User: The target is a bacterial ABATE domain-containing protein: MNRTAKPPGGTLLVAPRRDLCLDFANTVSYRGGDPQESLHDFGELVRWCAANALLTADGCERALRWSDQHPEQAAAVFADAIAIREASYRIFFAIAARRVAEPRAVAVVNRALAAAPARRLLVRGNKGFGWQIDRDGFSAPALLAPVLWSAGDLMVSPDTIRLRHCSNQLCLWLFLDDSKNGSRRWCSMQACGNRAKAHRHYLRTRTA

The starting nanobody, numbered sequentially along its chain, is: EVQLVESGGGLVQAGGSLRLSCVASGIIIDGYPIAWYRQPPGNERDWVATIYNKLKIYADSVKGRFTVSRDNAKNTLYLQMNSLEPEDTATYYCWDYDSAIWGQGTLVTVSS

Predicted starting complex, target first:
Amino acid sequence: MNRTAKPPGGTLLVAPRRDLCLDFANTVSYRGGDPQESLHDFGELVRWCAANALLTADGCERALRWSDQHPEQAAAVFADAIAIREASYRIFFAIAARRVAEPRAVAVVNRALAAAPARRLLVRGNKGFGWQIDRDGFSAPALLAPVLWSAGDLMVSPDTIRLRHCSNQLCLWLFLDDSKNGSRRWCSMQACGNRAKAHRHYLRTRTA
Amino acid sequence: EVQLVESGGGLVQAGGSLRLSCVASGIIIDGYPIAWYRQPPGNERDWVATIYNKLKIYADSVKGRFTVSRDNAKNTLYLQMNSLEPEDTATYYCWDYDSAIWGQGTLVTVSS
Repeated sequence: MNRTAKPPGGTLLVAPRRDLCLDFANTVSYRGGDPQESLHDFGELVRWCAANALLTADGCERALRWSDQHPEQAAAVFADAIAIREASYRIFFAIAARRVAEPRAVAVVNRALAAAPARRLLVRGNKGFGWQIDRDGFSAPALLAPVLWSAGDLMVSPDTIRLRHCSNQLCLWLFLDDSKNGSRRWCSMQACGNRAKAHRHYLRTRTA
Repeated sequence: EVQLVESGGGLVQAGGSLRLSCVASGIIIDGYPIAWYRQPPGNERDWVATIYNKLKIYADSVKGRFTVSRDNAKNTLYLQMNSLEPEDTATYYCWDYDSAIWGQGTLVTVSS
């Protein structure tokens, strides 16, 4: 009689939102200007995962302890996650710009999907059904499985018609245009939309 | 055809230095993540360092001794190895994450 061993990376119930993959790609801001990195090491990656419900609080603590015990492996996992993020951004930026995604970038995502835990077990949770995943460890595909599923679901969806990058050339933030008539051109009016309006008004008042 | 060609390996005394090169053809390395790995004799390949734009990530065993860099005009990745130790003895490979292509490797032997 075998008792099922608890997976080292934990068990998670997830229902990833369609734009989760864009949130990961957007962990670098101002990509057209002076890019600002949000994720500098494995610990910050793991905390980002926990903040986005890719890890439970206990799973996050286990990942951080594991990284203290295996710092070289954790750094290699972080490097892999950055490679996945950058390939994902290039795909989504191409789609948003109405260009063909690079086959090499798609290949990165496909290899990561193949290495990720399978999406095969539905479980009823408090907020409806979710996918149960068991992680064998803390590899980048294991940590990012819900992100990779979100990317695949988005890429095959008609929702790609709503995928945009911010019109501010310094920003280039990725978003799904949720406006009624498909007219949204900035990541937010508070950040880039109002800045563009204020600058245009400023130029008008100074021309004489 | 995509190729990665490593060079600069050789025999060096402990405490010495070497600079490895990886020339890429058929792909552009500027703006893409690319890595150094090494395979000690009789062992599996171990990750050494990754470069992506300004981000440089190192294995703890080489941090402070090795520096990864690139020359975009020459489409070449570099690994500067200082304070070499016998345990750094390995065949060193470059790896392109996007294409999943390995170079053929360059042997580094560090003698006591």

All structures and changes in binding here are predicted, not measured.

Does the Y97F design bind the target less or more avidly than the starting nanobody?

Advisor: Far less avidly, by prediction. Y97, in CDR3, rests against target A83 and hydrogen-bonds through its backbone to target R111. With phenylalanine, the binder has no reliable placement. Only a hydroxyl is removed, and these contacts don't explain why that matters. The start remains the current lead.

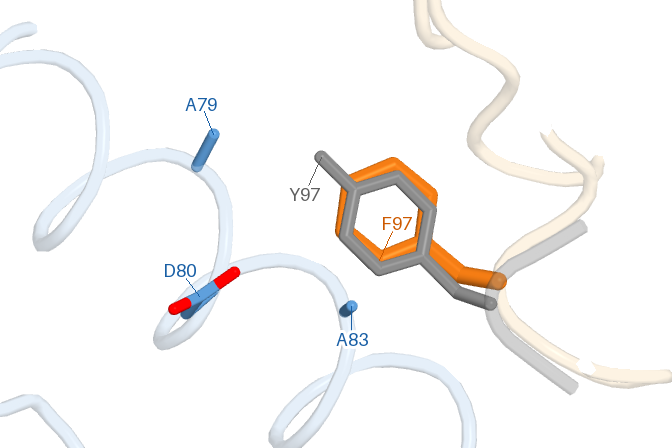
Y97F near target A79, D80 and A83, with the old side chain gray, the new one orange and target residues blue. Dashes in these pictures mark polar contacts in a single prediction; only those that persist from model to model count as bonds in the text.

User: Is I57M an improvement over the current lead?

Advisor: No, it's a large predicted step backward. I57, in CDR2, lies against F78 and A79 on a target helix, while the methionine design finds no dependable binding position. Both side chains are hydrophobic, so isoleucine's branched shape may matter.

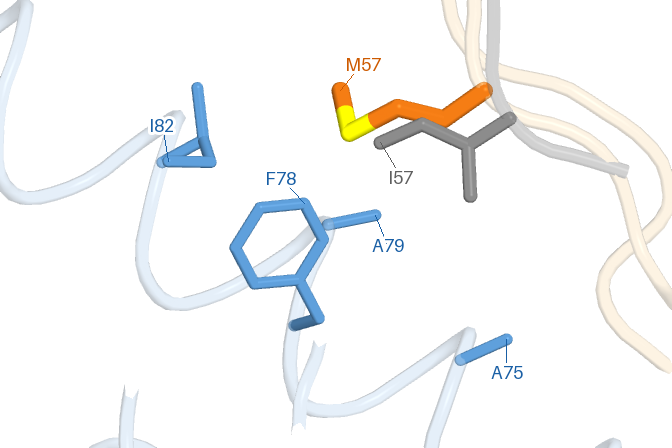
I57M beside target F78, A79 and I82.

User: Is Y32V with Y58N beneficial, detrimental or neutral?

Advisor: Strongly detrimental, as modelled. Y32, in CDR1, leans on target R90 and hydrogen-bonds to target E102, while Y58, in CDR2, only grazes target A75. With both replaced, the complex becomes uncertain. Valine lacks tyrosine's reach and hydroxyl, but neither edit can be blamed alone.

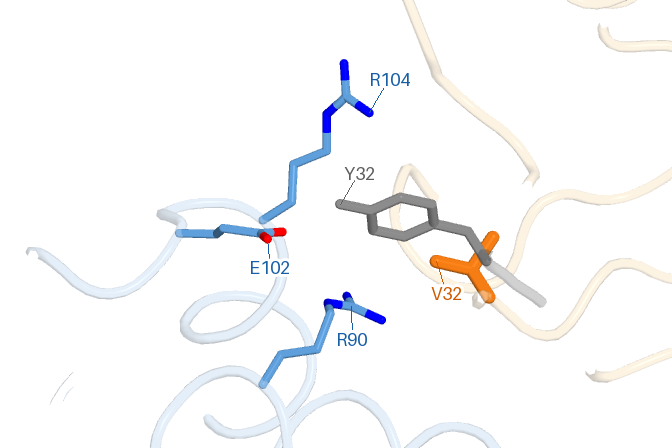
Y32V near target R90, E102 and R104.

User: Does N53S bind less or more avidly?

Advisor: More avidly, in the prediction. Neither asparagine nor serine at this CDR2 position keeps a steady contact with the target, so the contacts don't explain the gain. N53S is carried forward in the current lead.

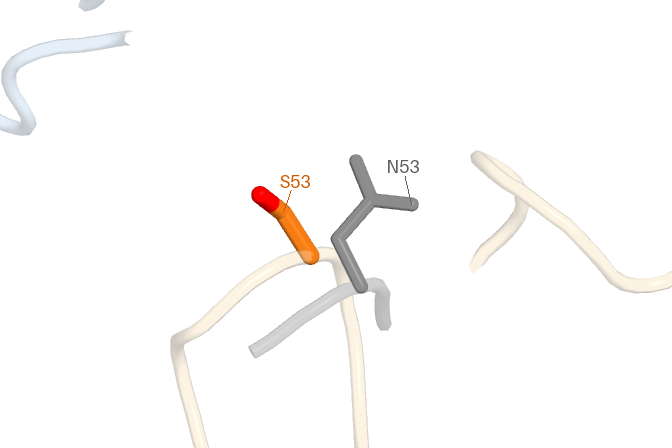
N53S, with no target residue close enough to be drawn.

User: Does Y32F improve on that?

Advisor: No, it's a predicted step backward. Phenylalanine still lies against target R90 and also meets target R104, but it cannot hydrogen-bond to target E102. This suggests that the hydroxyl contributes something the ring alone can't.

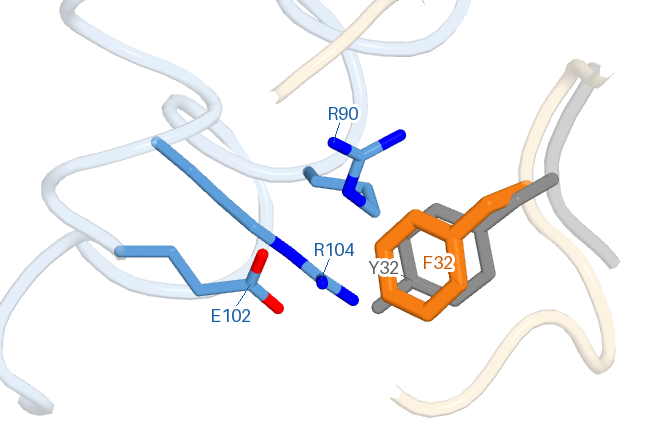
Y32F among target R90, E102 and R104.

User: Which label fits Y97R: beneficial, detrimental or neutral?

Advisor: Highly detrimental, by prediction. Tyrosine's contacts with target A83 and R111 give way to an uncertain complex. A flexible, charged arginine may be a poor substitute for a ring lying against alanine.

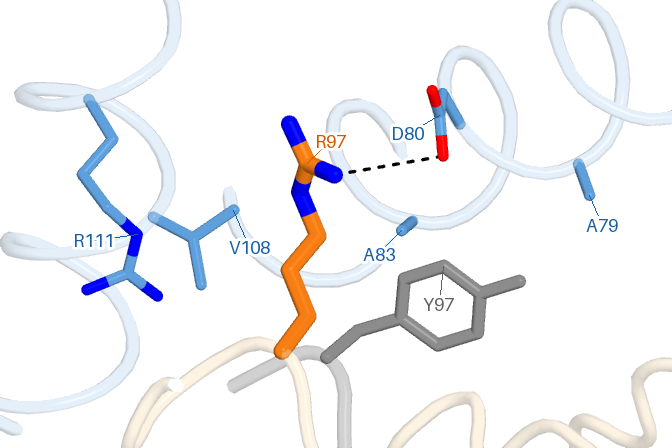
Y97R near target D80, A83 and R111.

User: Do Y52F and S99K together make binding less or more avid?

Advisor: Less avid, as computed. Y52, in CDR2, hydrogen-bonds to target R31 and E86. Phenylalanine loses those bonds, keeps touching target I82 and meets target A79 and A83. In CDR3, S99 brushes target R104, whereas lysine brushes target R111. The binder's K54 also loses its salt bridge to target D34, though its D96 gains one to target R104. Lost polar contacts or positive charge near arginines could each be responsible.

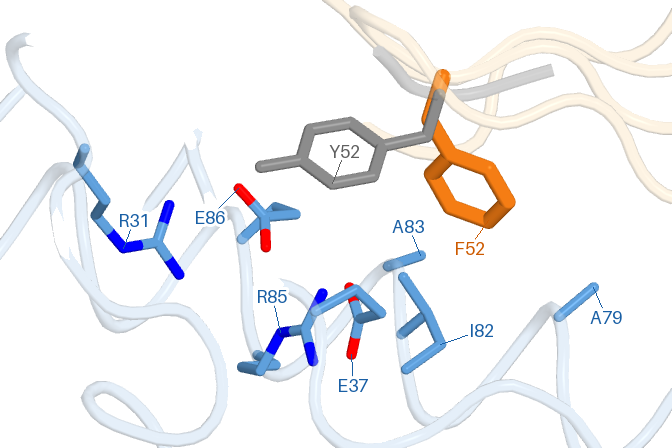
Y52F near target R31, I82, A83 and E86.

User: Is Y97W an improvement?

Advisor: No, the prediction is a large step backward. Tyrosine sits against target A83, but with tryptophan the binder has no trustworthy placement. Being aromatic is apparently not enough here.

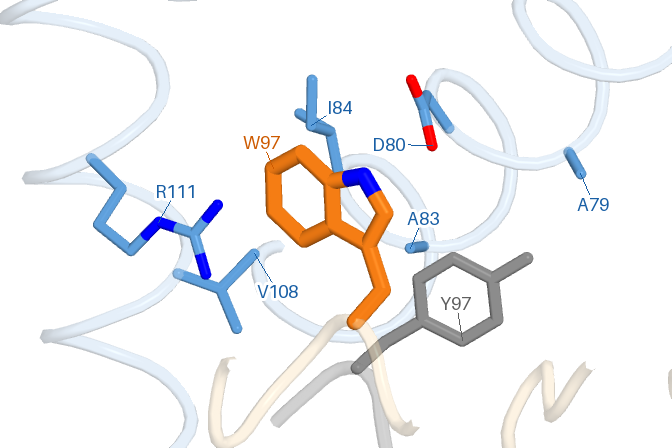
Y97W near target A83, I84 and V108.

User: How would you label G31F combined with Y97F?

Advisor: Strongly detrimental, as modelled. G31, in CDR1, only skims target R90, and Y97 meets target A83 and R111. The edited complex is too uncertain to read. Y97F already fares badly alone, so this shows only that G31F doesn't rescue it.

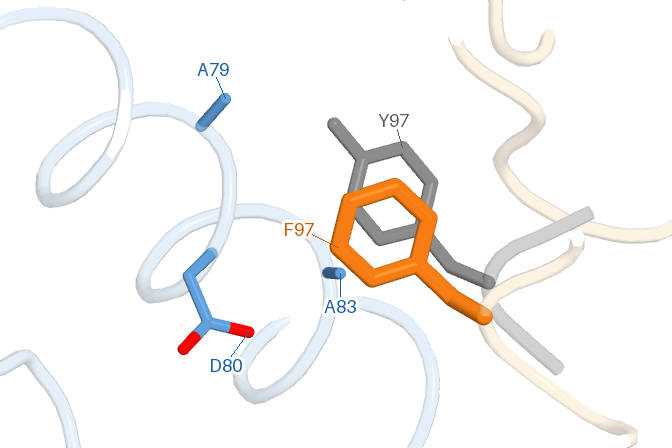
Y97F, from the paired design, near target A79, D80 and A83.

User: Does L55W bind less or more avidly than the current lead?

Advisor: Far more avidly, by prediction. In CDR2, leucine touches target F78 and I82, whereas tryptophan spreads over target V28, P35, Q36 and E37. The binder's Y52 trades its hydrogen bond to target E86 for one to E37, and its K54 bonds to the backbone of target P35. The broad ring plausibly helps CDR2 engage this neighboring loop. L55W joins the current lead.

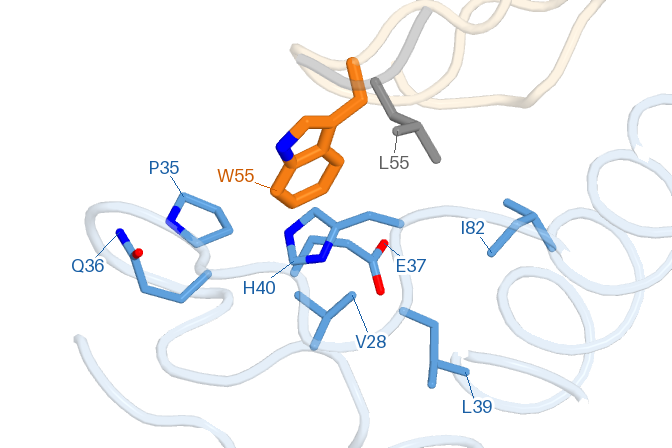
L55W beside target V28, P35, Q36 and E37.

User: Is S99E an improvement on that design?

Advisor: Yes, a predicted improvement. Serine only brushes target R104 and R111, but glutamate forms a salt bridge with R104. The binder's D98 gains one to the same arginine, and its Y32 now touches it too. Negative charge seems to suit this basic patch, and S99E is kept.

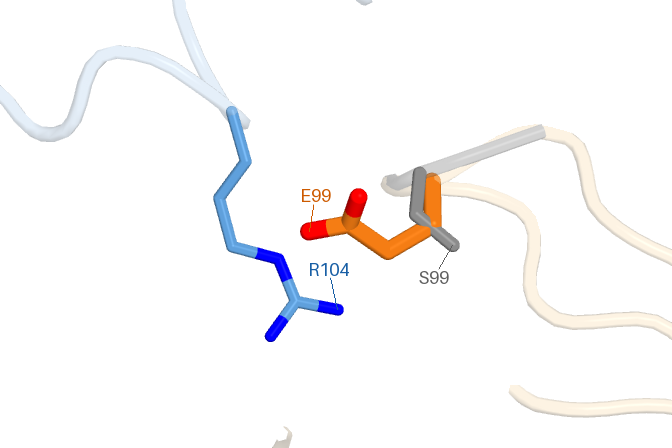
S99E beside target R104.

User: Is Y97M beneficial, detrimental or neutral?

Advisor: Very detrimental, as computed. In the current lead, Y97 covers target A79 and A83, while methionine leaves the binding position unresolved. With phenylalanine, arginine and tryptophan also faring badly, the site seems to need tyrosine's particular shape and polarity.

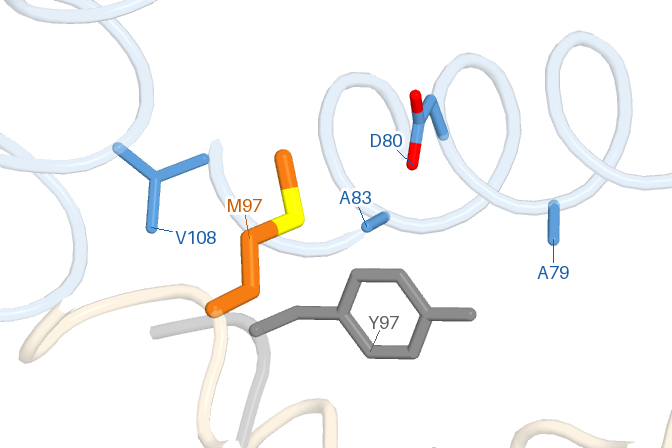
Y97M near target A79, D80, A83 and V108.

User: Does I57V bind less or more avidly?

Advisor: Far less avidly, in the prediction. Valine keeps the contact with target F78 but loses A79, and the backbone hydrogen bond from binder D60 to target E72 disappears. Taken with I57M, this suggests that both length and branching count.

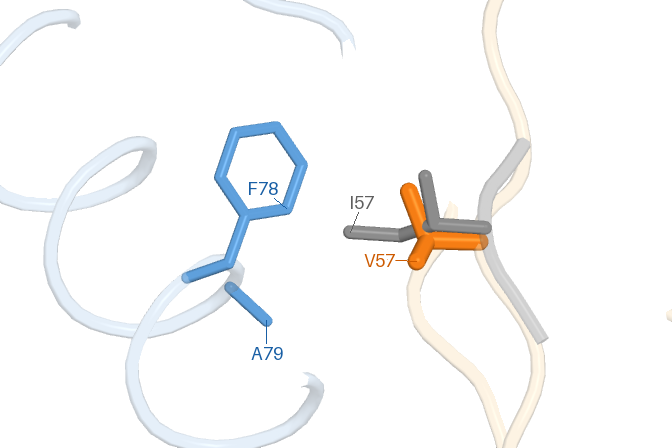
I57V beside target F78 and A79.

User: Does Y52D improve on the current lead?

Advisor: No, it's a major predicted setback. Y52 hydrogen-bonds to target E37 and rests on target I82, but the aspartate design has no convincing placement. It removes the ring and probably puts negative charge near target E37 and E86.

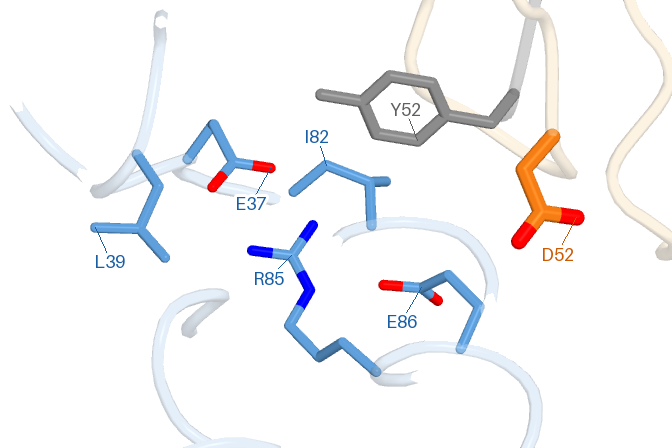
Y52D near target E37, I82 and E86.

User: Choose a label for Y32H together with A59Y.

Advisor: Strongly detrimental, by prediction. Y32 touches target R90, E102 and R104 and hydrogen-bonds to E102, while histidine holds no steady contact. At CDR2 position 59, tyrosine adds target P71 to alanine's contact with E72, but the binder's D60 and S61 lose their hydrogen bonds to E72. Either disruption could account for the drop.

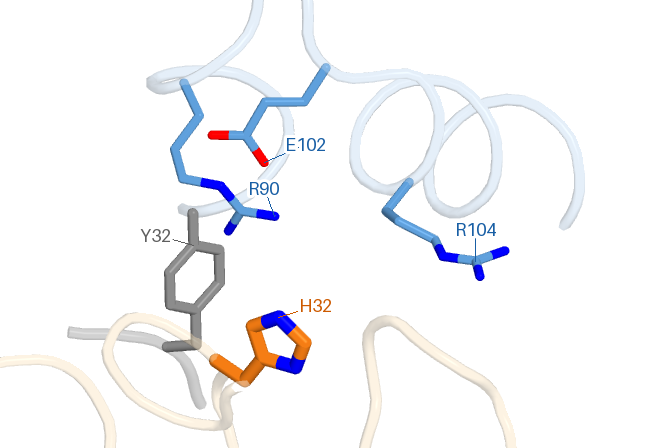
Y32H near target R90, E102 and R104.

User: Does D96T bind less or more avidly?

Advisor: Far less avidly, as modelled. D96, in CDR3, forms a salt bridge with target R104, whereas neutral threonine makes no lasting contact. The binder's D98 also loses its salt bridge to target R90, so D96 may help hold the acidic loop in place.

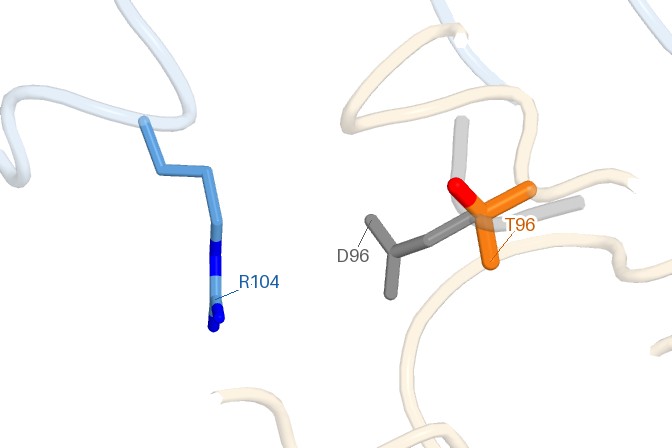
D96T near target R104.

User: Is T50L with W55L an improvement?

Advisor: Yes, a predicted improvement. In CDR2, T50 only grazes target A79, while leucine nestles against A79 and I82. Position 55 returns to leucine, keeping target V28 and P35 but giving up Q36 and E37. The binder's K54 loses its salt bridge to target D34 and moves its hydrogen bond from the backbone of P35 to that of G33. Fuller hydrophobic contact at position 50 may offset the smaller residue at 55, but neither edit is isolated. Both enter the current lead.

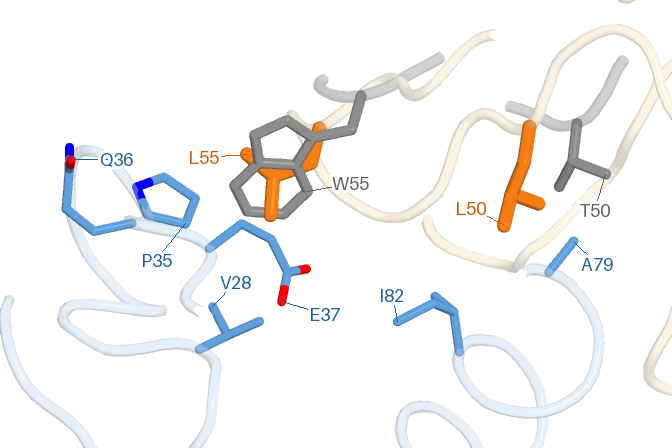
T50L and W55L near target V28, P35, A79 and I82.

User: Is Y52N with E99W beneficial, detrimental or neutral?

Advisor: Highly detrimental, as computed. Asparagine retains Y52's contacts with target I82 and E86 but loses the hydrogen bond to target E37. Tryptophan lies against target R104 without glutamate's salt bridge. The binder's L50 also loses target I82. The two edits' effects can't be separated.

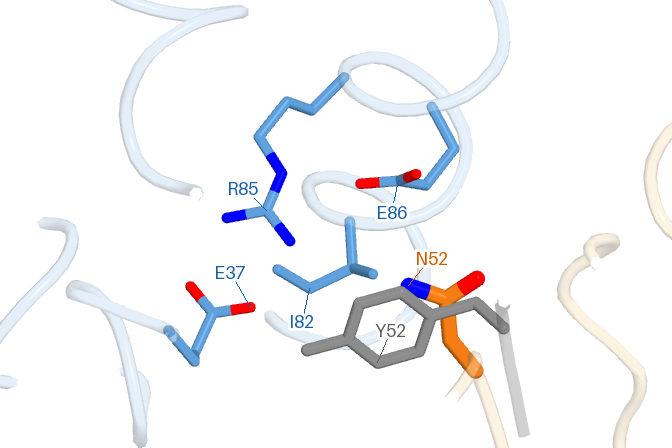
Y52N near target E37, I82 and E86.

User: Which design is best overall, and what does this target want from a binder?

Advisor: The best carries T50L, N53S and S99E, with position 55 back at leucine. It is predicted to bind far better than the start, with a confidently modelled interface.

Its sequence is: EVQLVESGGGLVQAGGSLRLSCVASGIIIDGYPIAWYRQPPGNERDWVALIYSKLKIYADSVKGRFTVSRDNAKNTLYLQMNSLEPEDTATYYCWDYDEAIWGQGTLVTVSS

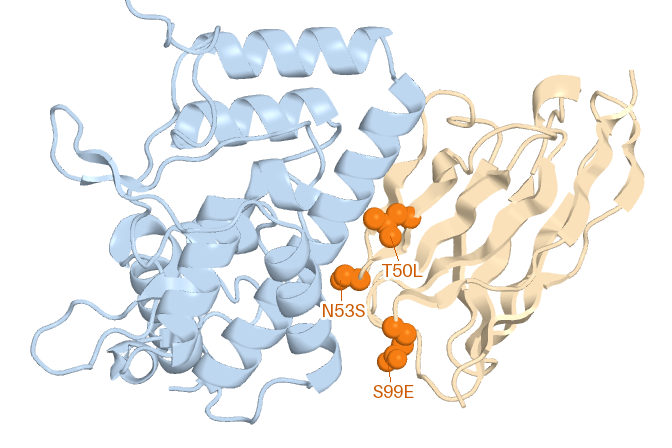
The final complex, with the target pale blue, the binder pale orange and side chains that differ from the start as orange spheres.

The predictions favor hydrophobic side chains against the target helix running through A75, F78, A79, I82 and A83. The binder supplies P33, L50, I57, Y97 and the untested framework residue W47. Fit appears strict at 57 and 97, where every replacement tried fares far worse.

They also favor an acidic CDR3, with D96, D98 and E99 pairing with target R104, and D98 also with R90. Tyrosine is preferred at binder positions 32 and 52, where it combines a ring with a hydrogen bond to target E102 or E37, respectively.

Against the target loop around V28 and P35, binder position 55 does well with tryptophan alongside T50, and the pairing of L55 with L50 does better still. Serine is favored over asparagine at 53, for reasons the contacts don't reveal.

The changes to avoid, by these predictions, are removing negative charge near target R104, placing an acid at binder position 52, and assuming that a similar side chain can stand in for I57 or the interface tyrosines.